A tyrosine on a helical face of the terminase small subunit sat at the centre of this site, with leucines and a glutamine to one side and aromatic and charged residues to the other.

The target sequence was: MNQQTNRQDALNVLPGDMKLAAQLLDCCDYATFRARAAMYSNDLAEAERWVNEFLRCKRDLDKLIERKQEHDKLVRLIEEMQRNGIDVSIVARSMG

The starting nanobody was: QVQLQESGGGLVQPGGSLRLSCAASGFTISDSIMSWVRQAPGEGREWVSDIFVLLDRKFYADSVKGRFTIARDNVKNTLYLLMDSLKSDDTAVYYCARNDPERPGPYGDYDHWGQGTQVTVSS

Folding the sequences together gives this model.
Amino acid sequence: MNQQTNRQDALNVLPGDMKLAAQLLDCCDYATFRARAAMYSNDLAEAERWVNEFLRCKRDLDKLIERKQEHDKLVRLIEEMQRNGIDVSIVARSMG
Amino acid sequence: QVQLQESGGGLVQPGGSLRLSCAASGFTISDSIMSWVRQAPGEGREWVSDIFVLLDRKFYADSVKGRFTIARDNVKNTLYLLMDSLKSDDTAVYYCARNDPERPGPYGDYDHWGQGTQVTVSS
């Protein structure tokens, strides 16, 4: 198993978001690597710029993870309503 | 097979401009982090710029920031480096490279390279 497969398996996003999430995770890794390099050179201002870039990439990745979490919550809600005999046809259609 | 082919280098006076191109085949650049790296005579490789192509997020070495612009054309599957305000210190062979997706970064973890294009800045 290679590192690419592990990183994709760790991404908890909708299938349609997988490529974007992978690049955002790579951007997070890149920013932390650059921040560490800046600290090695005692360049605190540069390190701070890279930490801020990490946070930007991480926030964007979090949005994709939240999108999947909301989707999964809706799936669980629909399944519970169906078990209780509630008609969920309109809600199920909106989820695709 | 993955191939990268640079072009656009040449001889230019200080203060001049050049546009380098890197035609990619065998993969879609939007799936990748693409880089420009340069090597001056007798020197090691020096990272110049990265682009996270799908995100269109761009990063530059301090030595070129404000003077160089990395860009892409996803339809042509081509990466560019627009170089303005060239200085003699910019004289180098410029390589287009694809970052290894398992080890992204400027430390030479590139899985594919072009042949390079020579940029010479002299008065």

Numbering is sequential along each chain and follows no antibody scheme. Every structure here, and every gain, loss or tie in binding, was a computational estimate rather than a measurement.

In the starting model, the binder's Asp50, Phe52 and Phe59 in CDR2 and Pro106 in CDR3 surrounded that tyrosine, target Tyr30. Binder Leu54 and Leu55 lay around target Gln23, while salt bridges joined binder Asp31 to target Lys19 and binder Arg57 to target Glu53 and Asp60. Each variant was built on the best design so far, which I'll call the template.

Once Ile33Gln in CDR1 and Gly105Leu in CDR3 were made, the binder was predicted to grip the target far more loosely than the template did. Ile33 had made no consistent contact and Gly105 had only brushed target Tyr30, yet the variant could not be placed reliably. The leucine may have crowded the loop, or the glutamine disturbed local packing, but the two effects could not be separated.

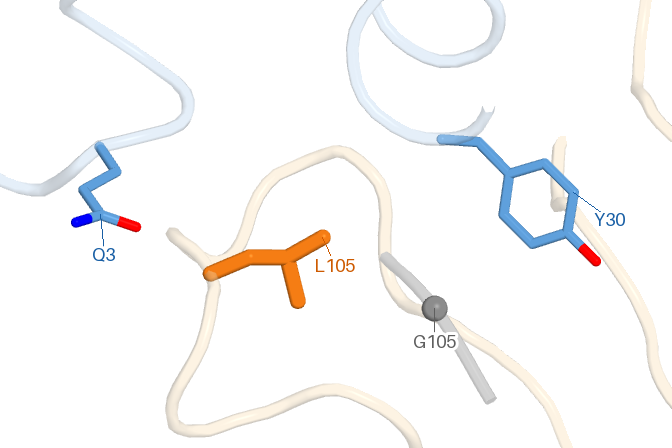
Gly105Leu near target Gln3 and Tyr30, with the old side chain in gray, the new one in orange and target residues in blue. The close-ups each come from a single predicted structure, whose polar contacts are dashed; some don't hold up in repeat predictions, and the text doesn't count them.

As a variant of the template, Pro106Tyr with Tyr107Ile was modelled as an about equally effective binder. In CDR3, Pro106 had rested against target Tyr30, Phe33 and Arg34, and Tyr107 against target Phe33. Afterwards Tyr106 had no steady partner, but Ile107 reached target Tyr30 and binder Asp31 gained a backbone hydrogen bond to target Gln23. The new contacts may have offset the lost ones, and the template was kept.

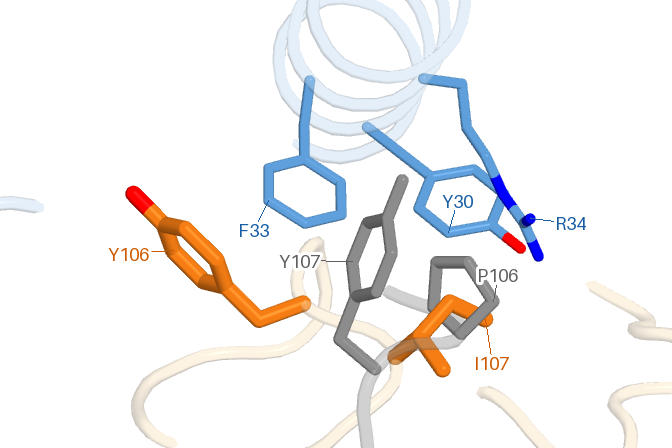
Pro106Tyr and Tyr107Ile beside target Tyr30, Phe33 and Arg34.

With Phe59Leu in CDR2, predicted binding was diminished. The phenyl ring had sat among target Cys27, Tyr30, Trp50 and Glu53, whereas the leucine variant had no dependable pose. Leucine is hydrophobic too, but it is smaller and lacks a flat face, so it probably filled this aromatic spot less well.

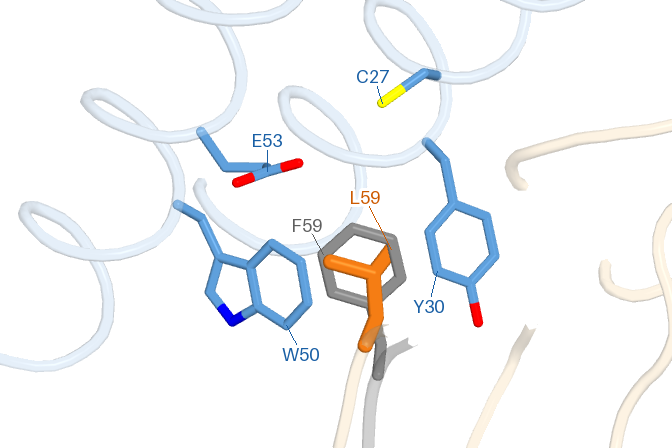
Phe59Leu among target Cys27, Tyr30, Trp50 and Glu53.

Introduced into the template, Phe52Glu and Gly105Asp produced a large loss in computed binding. Phe52 had covered target Asp26, Cys27 and Tyr30, with Gly105 just grazing that tyrosine, and no convincing complex remained. Trading a ring for a carboxylate beside target Asp26 could both remove packing and add repulsion, though the new aspartate in CDR3 may have shared the blame.

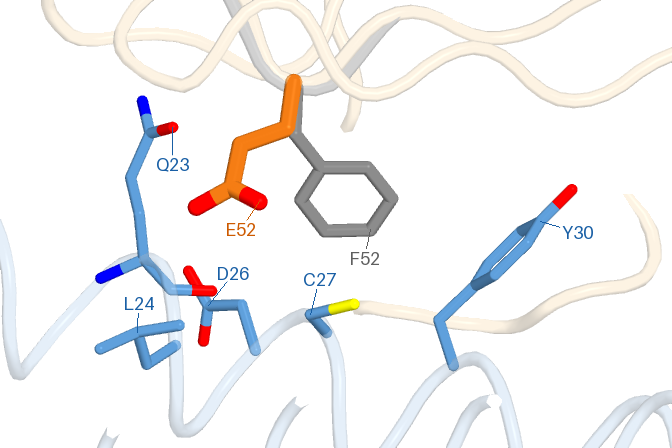
Phe52Glu facing target Gln23, Leu24, Asp26, Cys27 and Tyr30.

After Phe52Asn and Pro106Tyr went in, the expected hold on the target was much looser. Both original residues had packed against target Tyr30, and without them the binder's position was uncertain. Pro106Tyr had been tolerated alongside Tyr107Ile, which cast suspicion on the small, polar asparagine without isolating it.

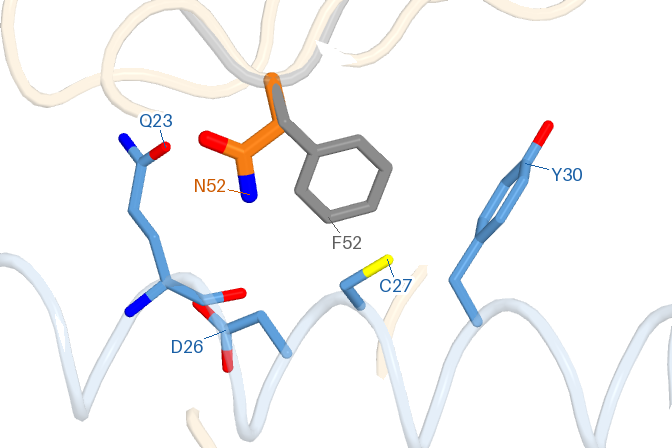
Phe52Asn with target Gln23, Asp26, Cys27 and Tyr30.

The variant carrying Ser30Glu in CDR1 and Leu55Ile in CDR2 was predicted to be a stronger binder, and it became the template. Ile55 kept the leucine's packing on target Leu20, Gln23 and Leu24 and also reached target Cys27. Both swapped positions lost their backbone hydrogen bonds to target Gln23, which Glu30 only skimmed. A better fit of the β-branched isoleucine was a plausible reason, but the gain belonged to the pair.

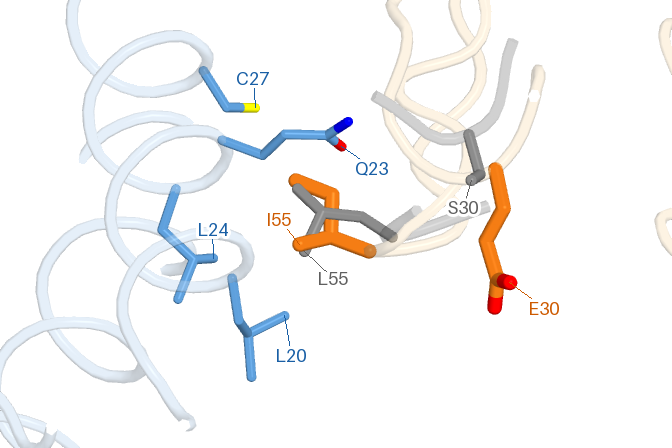
Leu55Ile and Ser30Glu near target Leu20, Gln23, Leu24 and Cys27.

In the CDR2 mutant Leu54Tyr, modelled binding was sharply diminished. Like the leucine in the new template, the tyrosine lay against target Lys19, Leu20 and Gln23 and made a backbone hydrogen bond to that glutamine. Nearby, binder Ser32 lost the backbone hydrogen bond it had been making to target Gln23. The larger ring may have nudged CDR1, but the contacts hardly explained so large a drop.

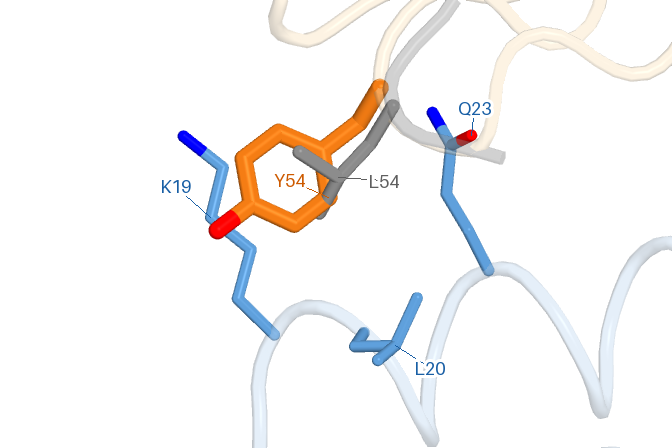
Leu54Tyr beside target Lys19, Leu20 and Gln23.

Putting Arg57Leu into the template brought a large predicted loss in binding. This CDR2 arginine had formed salt bridges with target Glu53 and Asp60 while leaning on target Cys27 and Arg56, and the variant found no reliable placement. Leucine removed the like-charge pairing with target Arg56, but the salt bridges were apparently worth much more than that relief.

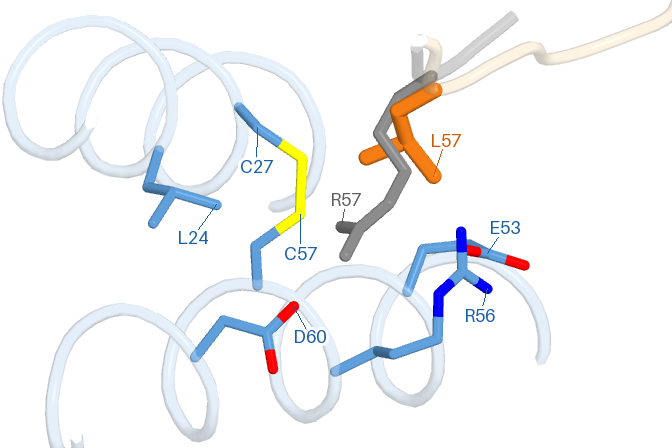
Arg57Leu among target Cys27, Glu53, Arg56 and Asp60.

Once Arg57Pro and Pro104Gly were made, the computed grip was far weaker than the template's. Pro57 retained only the contact with target Cys27, and Gly104 in CDR3 scarcely reached target Asp26, where the proline had packed. Binder Phe52 picked up target Gln23, but the binder lost its Ser32 and Asp50 hydrogen bonds and the contact of framework Trp47 with target Arg34. Missing salt bridges and altered backbone flexibility could both have contributed.

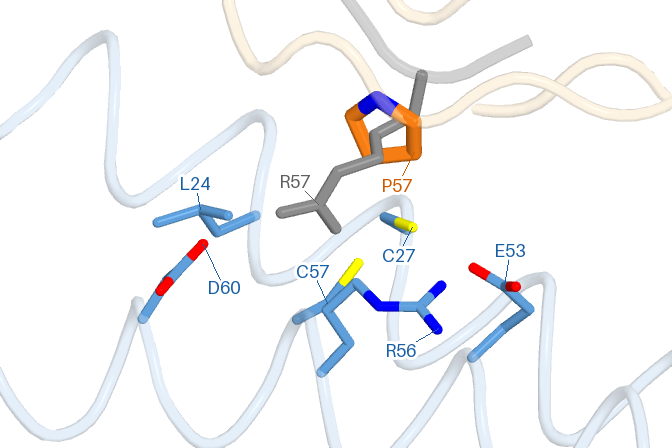
Arg57Pro with target Cys27, Glu53, Arg56 and Asp60.

As a variant of the template, Ile55Asn was a far weaker binder in the prediction. Isoleucine had fitted against target Leu20, Gln23, Leu24 and Cys27, and its replacement left no trustworthy pose. Asparagine is similar in size, so the likely problem was placing an amide on a mostly greasy patch, where it would shed water for little return.

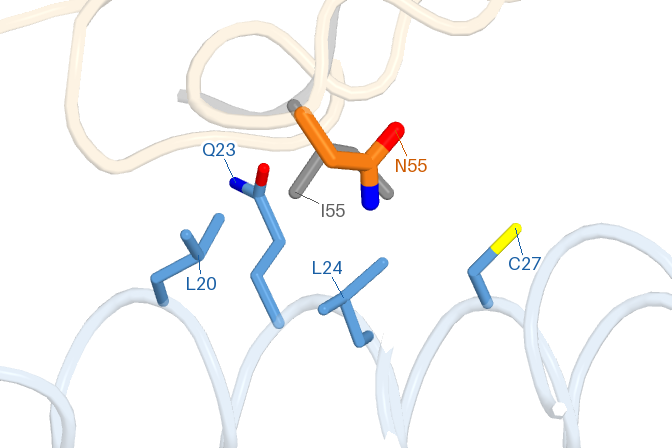
Ile55Asn facing target Leu20, Gln23, Leu24 and Cys27.

For the double mutant Arg57Trp and Tyr107Leu, expected binding was greatly diminished. The swaps removed the charge that had paired with target Glu53 and Asp60 and the ring that had met target Phe33, and the complex became poorly defined. Neither was tested alone, but the result fitted the idea that nonpolar bulk could not replace the binder's arginine.

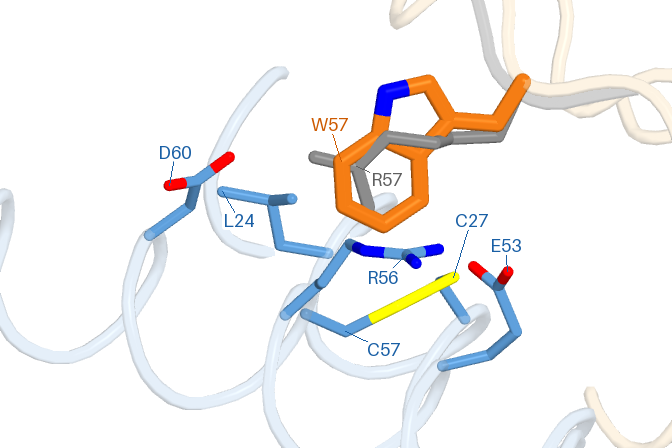
Arg57Trp near target Cys27, Glu53, Arg56 and Asp60.

Introduced alone, Phe52Thr produced a large loss in modelled binding. The ring had spanned target Asp26, Cys27 and Tyr30, and with threonine the binder settled into no clear position. This single swap showed that the position mattered in its own right, presumably because a short side chain could not cover the same stretch of helix.

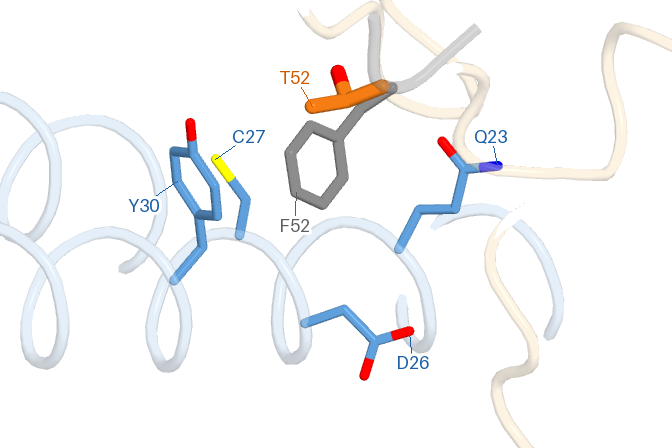
Phe52Thr beside target Gln23, Asp26, Cys27 and Tyr30.

With Asp56Asn in CDR2 and Glu102Lys in CDR3, the binder was predicted to hold on about as tightly as the template did. Position 56 had no lasting contact before or after, and position 102 only grazed target Gln4 either way. Binder Phe52 added packing on target Gln23 without evident benefit. Both charges seemed peripheral, and neither swap was carried forward.

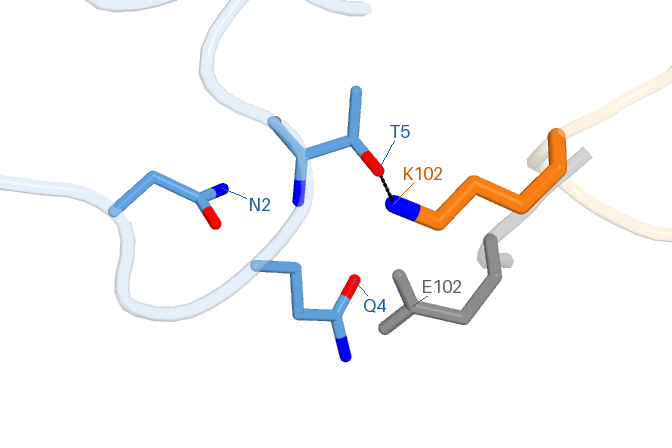
Glu102Lys near target Asn2, Gln4 and Thr5.

The variant combining Glu30Gln and Phe59Trp was computed to be a much weaker binder. Glu30 had been only lightly in touch with target Gln23, whereas Phe59 had nestled among target Cys27, Tyr30, Trp50 and Glu53. No credible pose emerged after the swaps. An indole too large for that space seemed the likelier cause, although the glutamine could not be cleared.

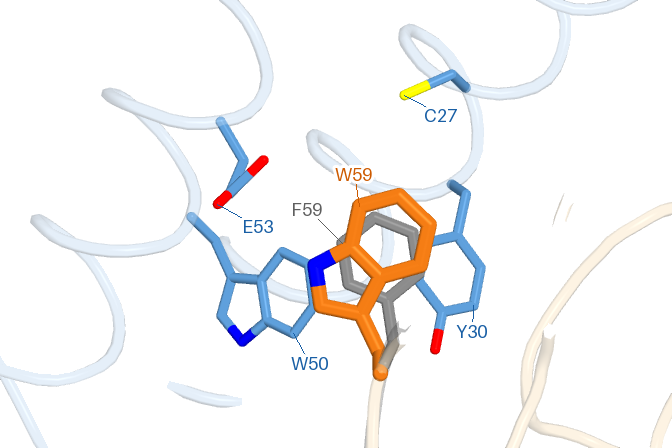
Phe59Trp among target Cys27, Tyr30, Trp50 and Glu53.

In the Phe52Tyr mutant, predicted binding fell steeply. The new ring still met target Asp26 and Cys27 but no longer packed against target Tyr30, and binder Ser32 lost its backbone hydrogen bond to target Gln23. Accommodating the hydroxyl may have shifted the ring. Together with the glutamate, asparagine and threonine variants, this suggested a need for a side chain that was both large and nonpolar.

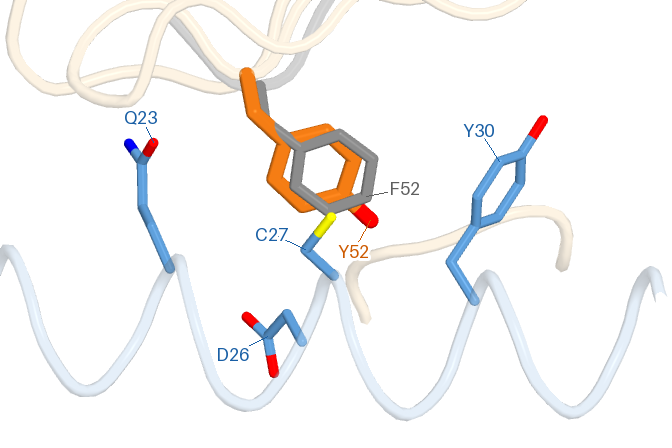
Phe52Tyr facing target Gln23, Asp26, Cys27 and Tyr30.

Placed in the template by itself, Glu102Lys produced no net change in computed binding and was not kept. A glancing contact with target Gln4 gave way to an equally faint one with target Arg7, and binder Pro106 came off target Tyr30. Tolerance of a full charge reversal argued against an important salt bridge at this position.

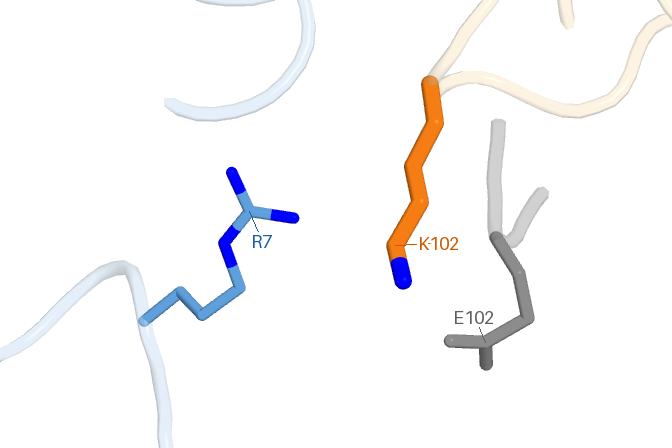
Glu102Lys beside target Arg7.

Once Val53Arg was made in CDR2, the binder was expected to grip far more loosely. The valine had hardly touched target Gln23, so lost contacts did not explain why the variant lacked a reliable pose. Sitting between binder Phe52 and Leu54, a long, charged side chain may have disturbed the loop that presented them.

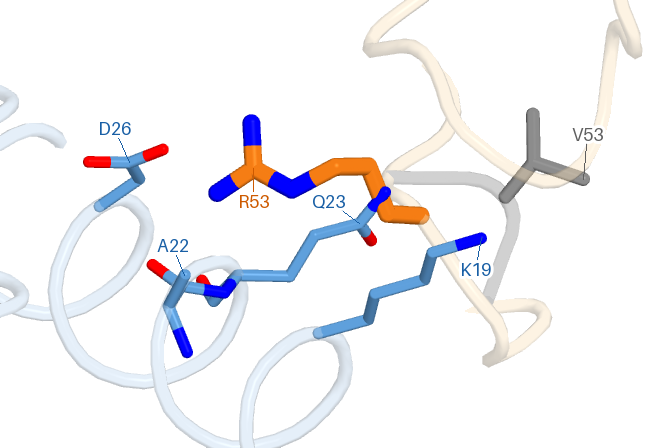
Val53Arg near target Lys19, Ala22, Gln23 and Asp26.

As a variant of the template, Ser32Tyr in CDR1 was a stronger predicted binder and was carried forward. The serine's backbone hydrogen bond to target Gln23 gave way to a light touch from the tyrosine, while binder Glu30 gained a backbone hydrogen bond to the same glutamine. Binder Ile55 lost its contact with target Leu20. CDR1 may have settled more favorably, but these exchanges did not clearly account for the gain.

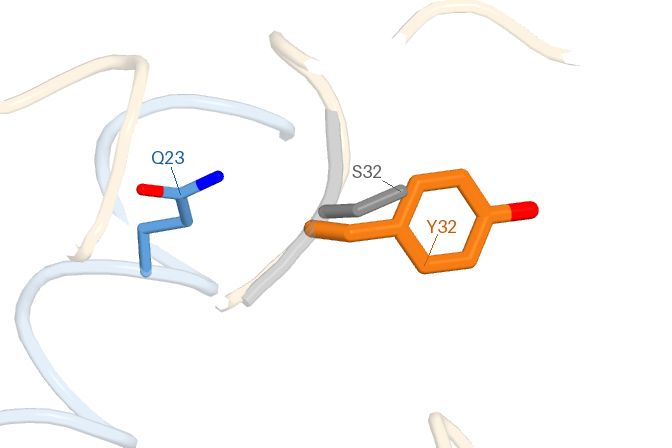
Ser32Tyr beside target Gln23.

With Ile33Leu and Glu102Ser added, modelled binding was enhanced, and both swaps were kept. Where Ile33 had lacked a steady partner, Leu33 in CDR1 packed against target Tyr30. Position 102 went from no consistent contact to brushing target Gln3, and binder Leu54 stopped packing on target Gln23 while keeping its hydrogen bond. The added packing on the tyrosine was an appealing explanation, but the leucine was never tested alone.

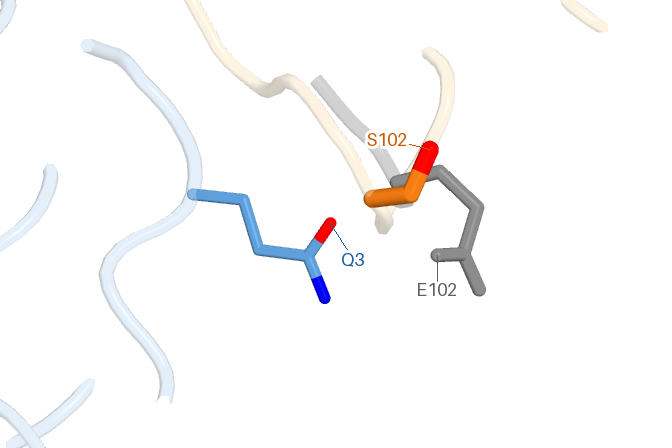
Glu102Ser near target Gln3.

That variant was the best design overall, carrying Ser30Glu, Ser32Tyr, Ile33Leu, Leu55Ile and Glu102Ser. It was predicted to bind far better than the starting nanobody, and its interface was modelled with confidence.

Its sequence was: QVQLQESGGGLVQPGGSLRLSCAASGFTIEDYLMSWVRQAPGEGREWVSDIFVLIDRKFYADSVKGRFTIARDNVKNTLYLLMDSLKSDDTAVYYCARNDPSRPGPYGDYDHWGQGTQVTVSS

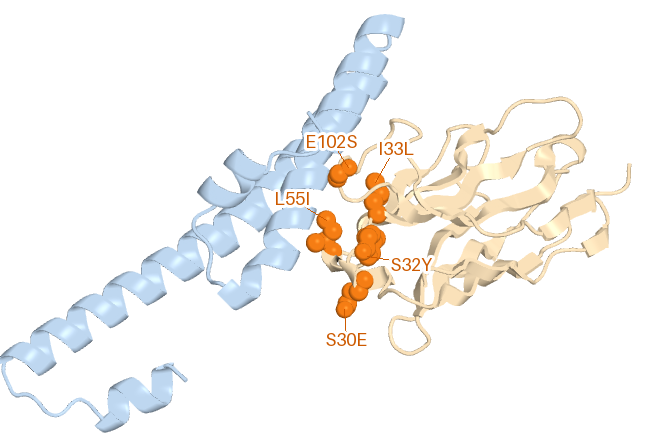
The whole final complex, with the target in pale blue, the binder in pale orange and the side chains that differ from the start as orange spheres.

For a binder against this target, the predictions favored an interface carried by CDR2. They preferred phenylalanine at binder positions 52 and 59, against target Cys27 and Tyr30, and aliphatic residues at 54 and 55, here leucine and isoleucine, over the target's patch around Leu20 and Leu24. At binder position 57 they favored arginine, bridging target Glu53 and Asp60. The best model also had Tyr32 and Leu33 in CDR1, the latter against target Tyr30, and kept backbone hydrogen bonds to target Gln23. Binder positions 56 and 102, and 106 and 107 as a pair, allowed more freedom.

The predictions argued against shrinking either phenylalanine, adding polarity at binder position 52 or 55, removing the charge at 57, or putting arginine at 53 or tyrosine at 54. Tryptophan at 59 and replacements of binder Pro104 or Gly105 also looked risky, though they were seen only in double swaps. In the CDR2 core, even one extra hydroxyl on Phe52 carried a large predicted cost.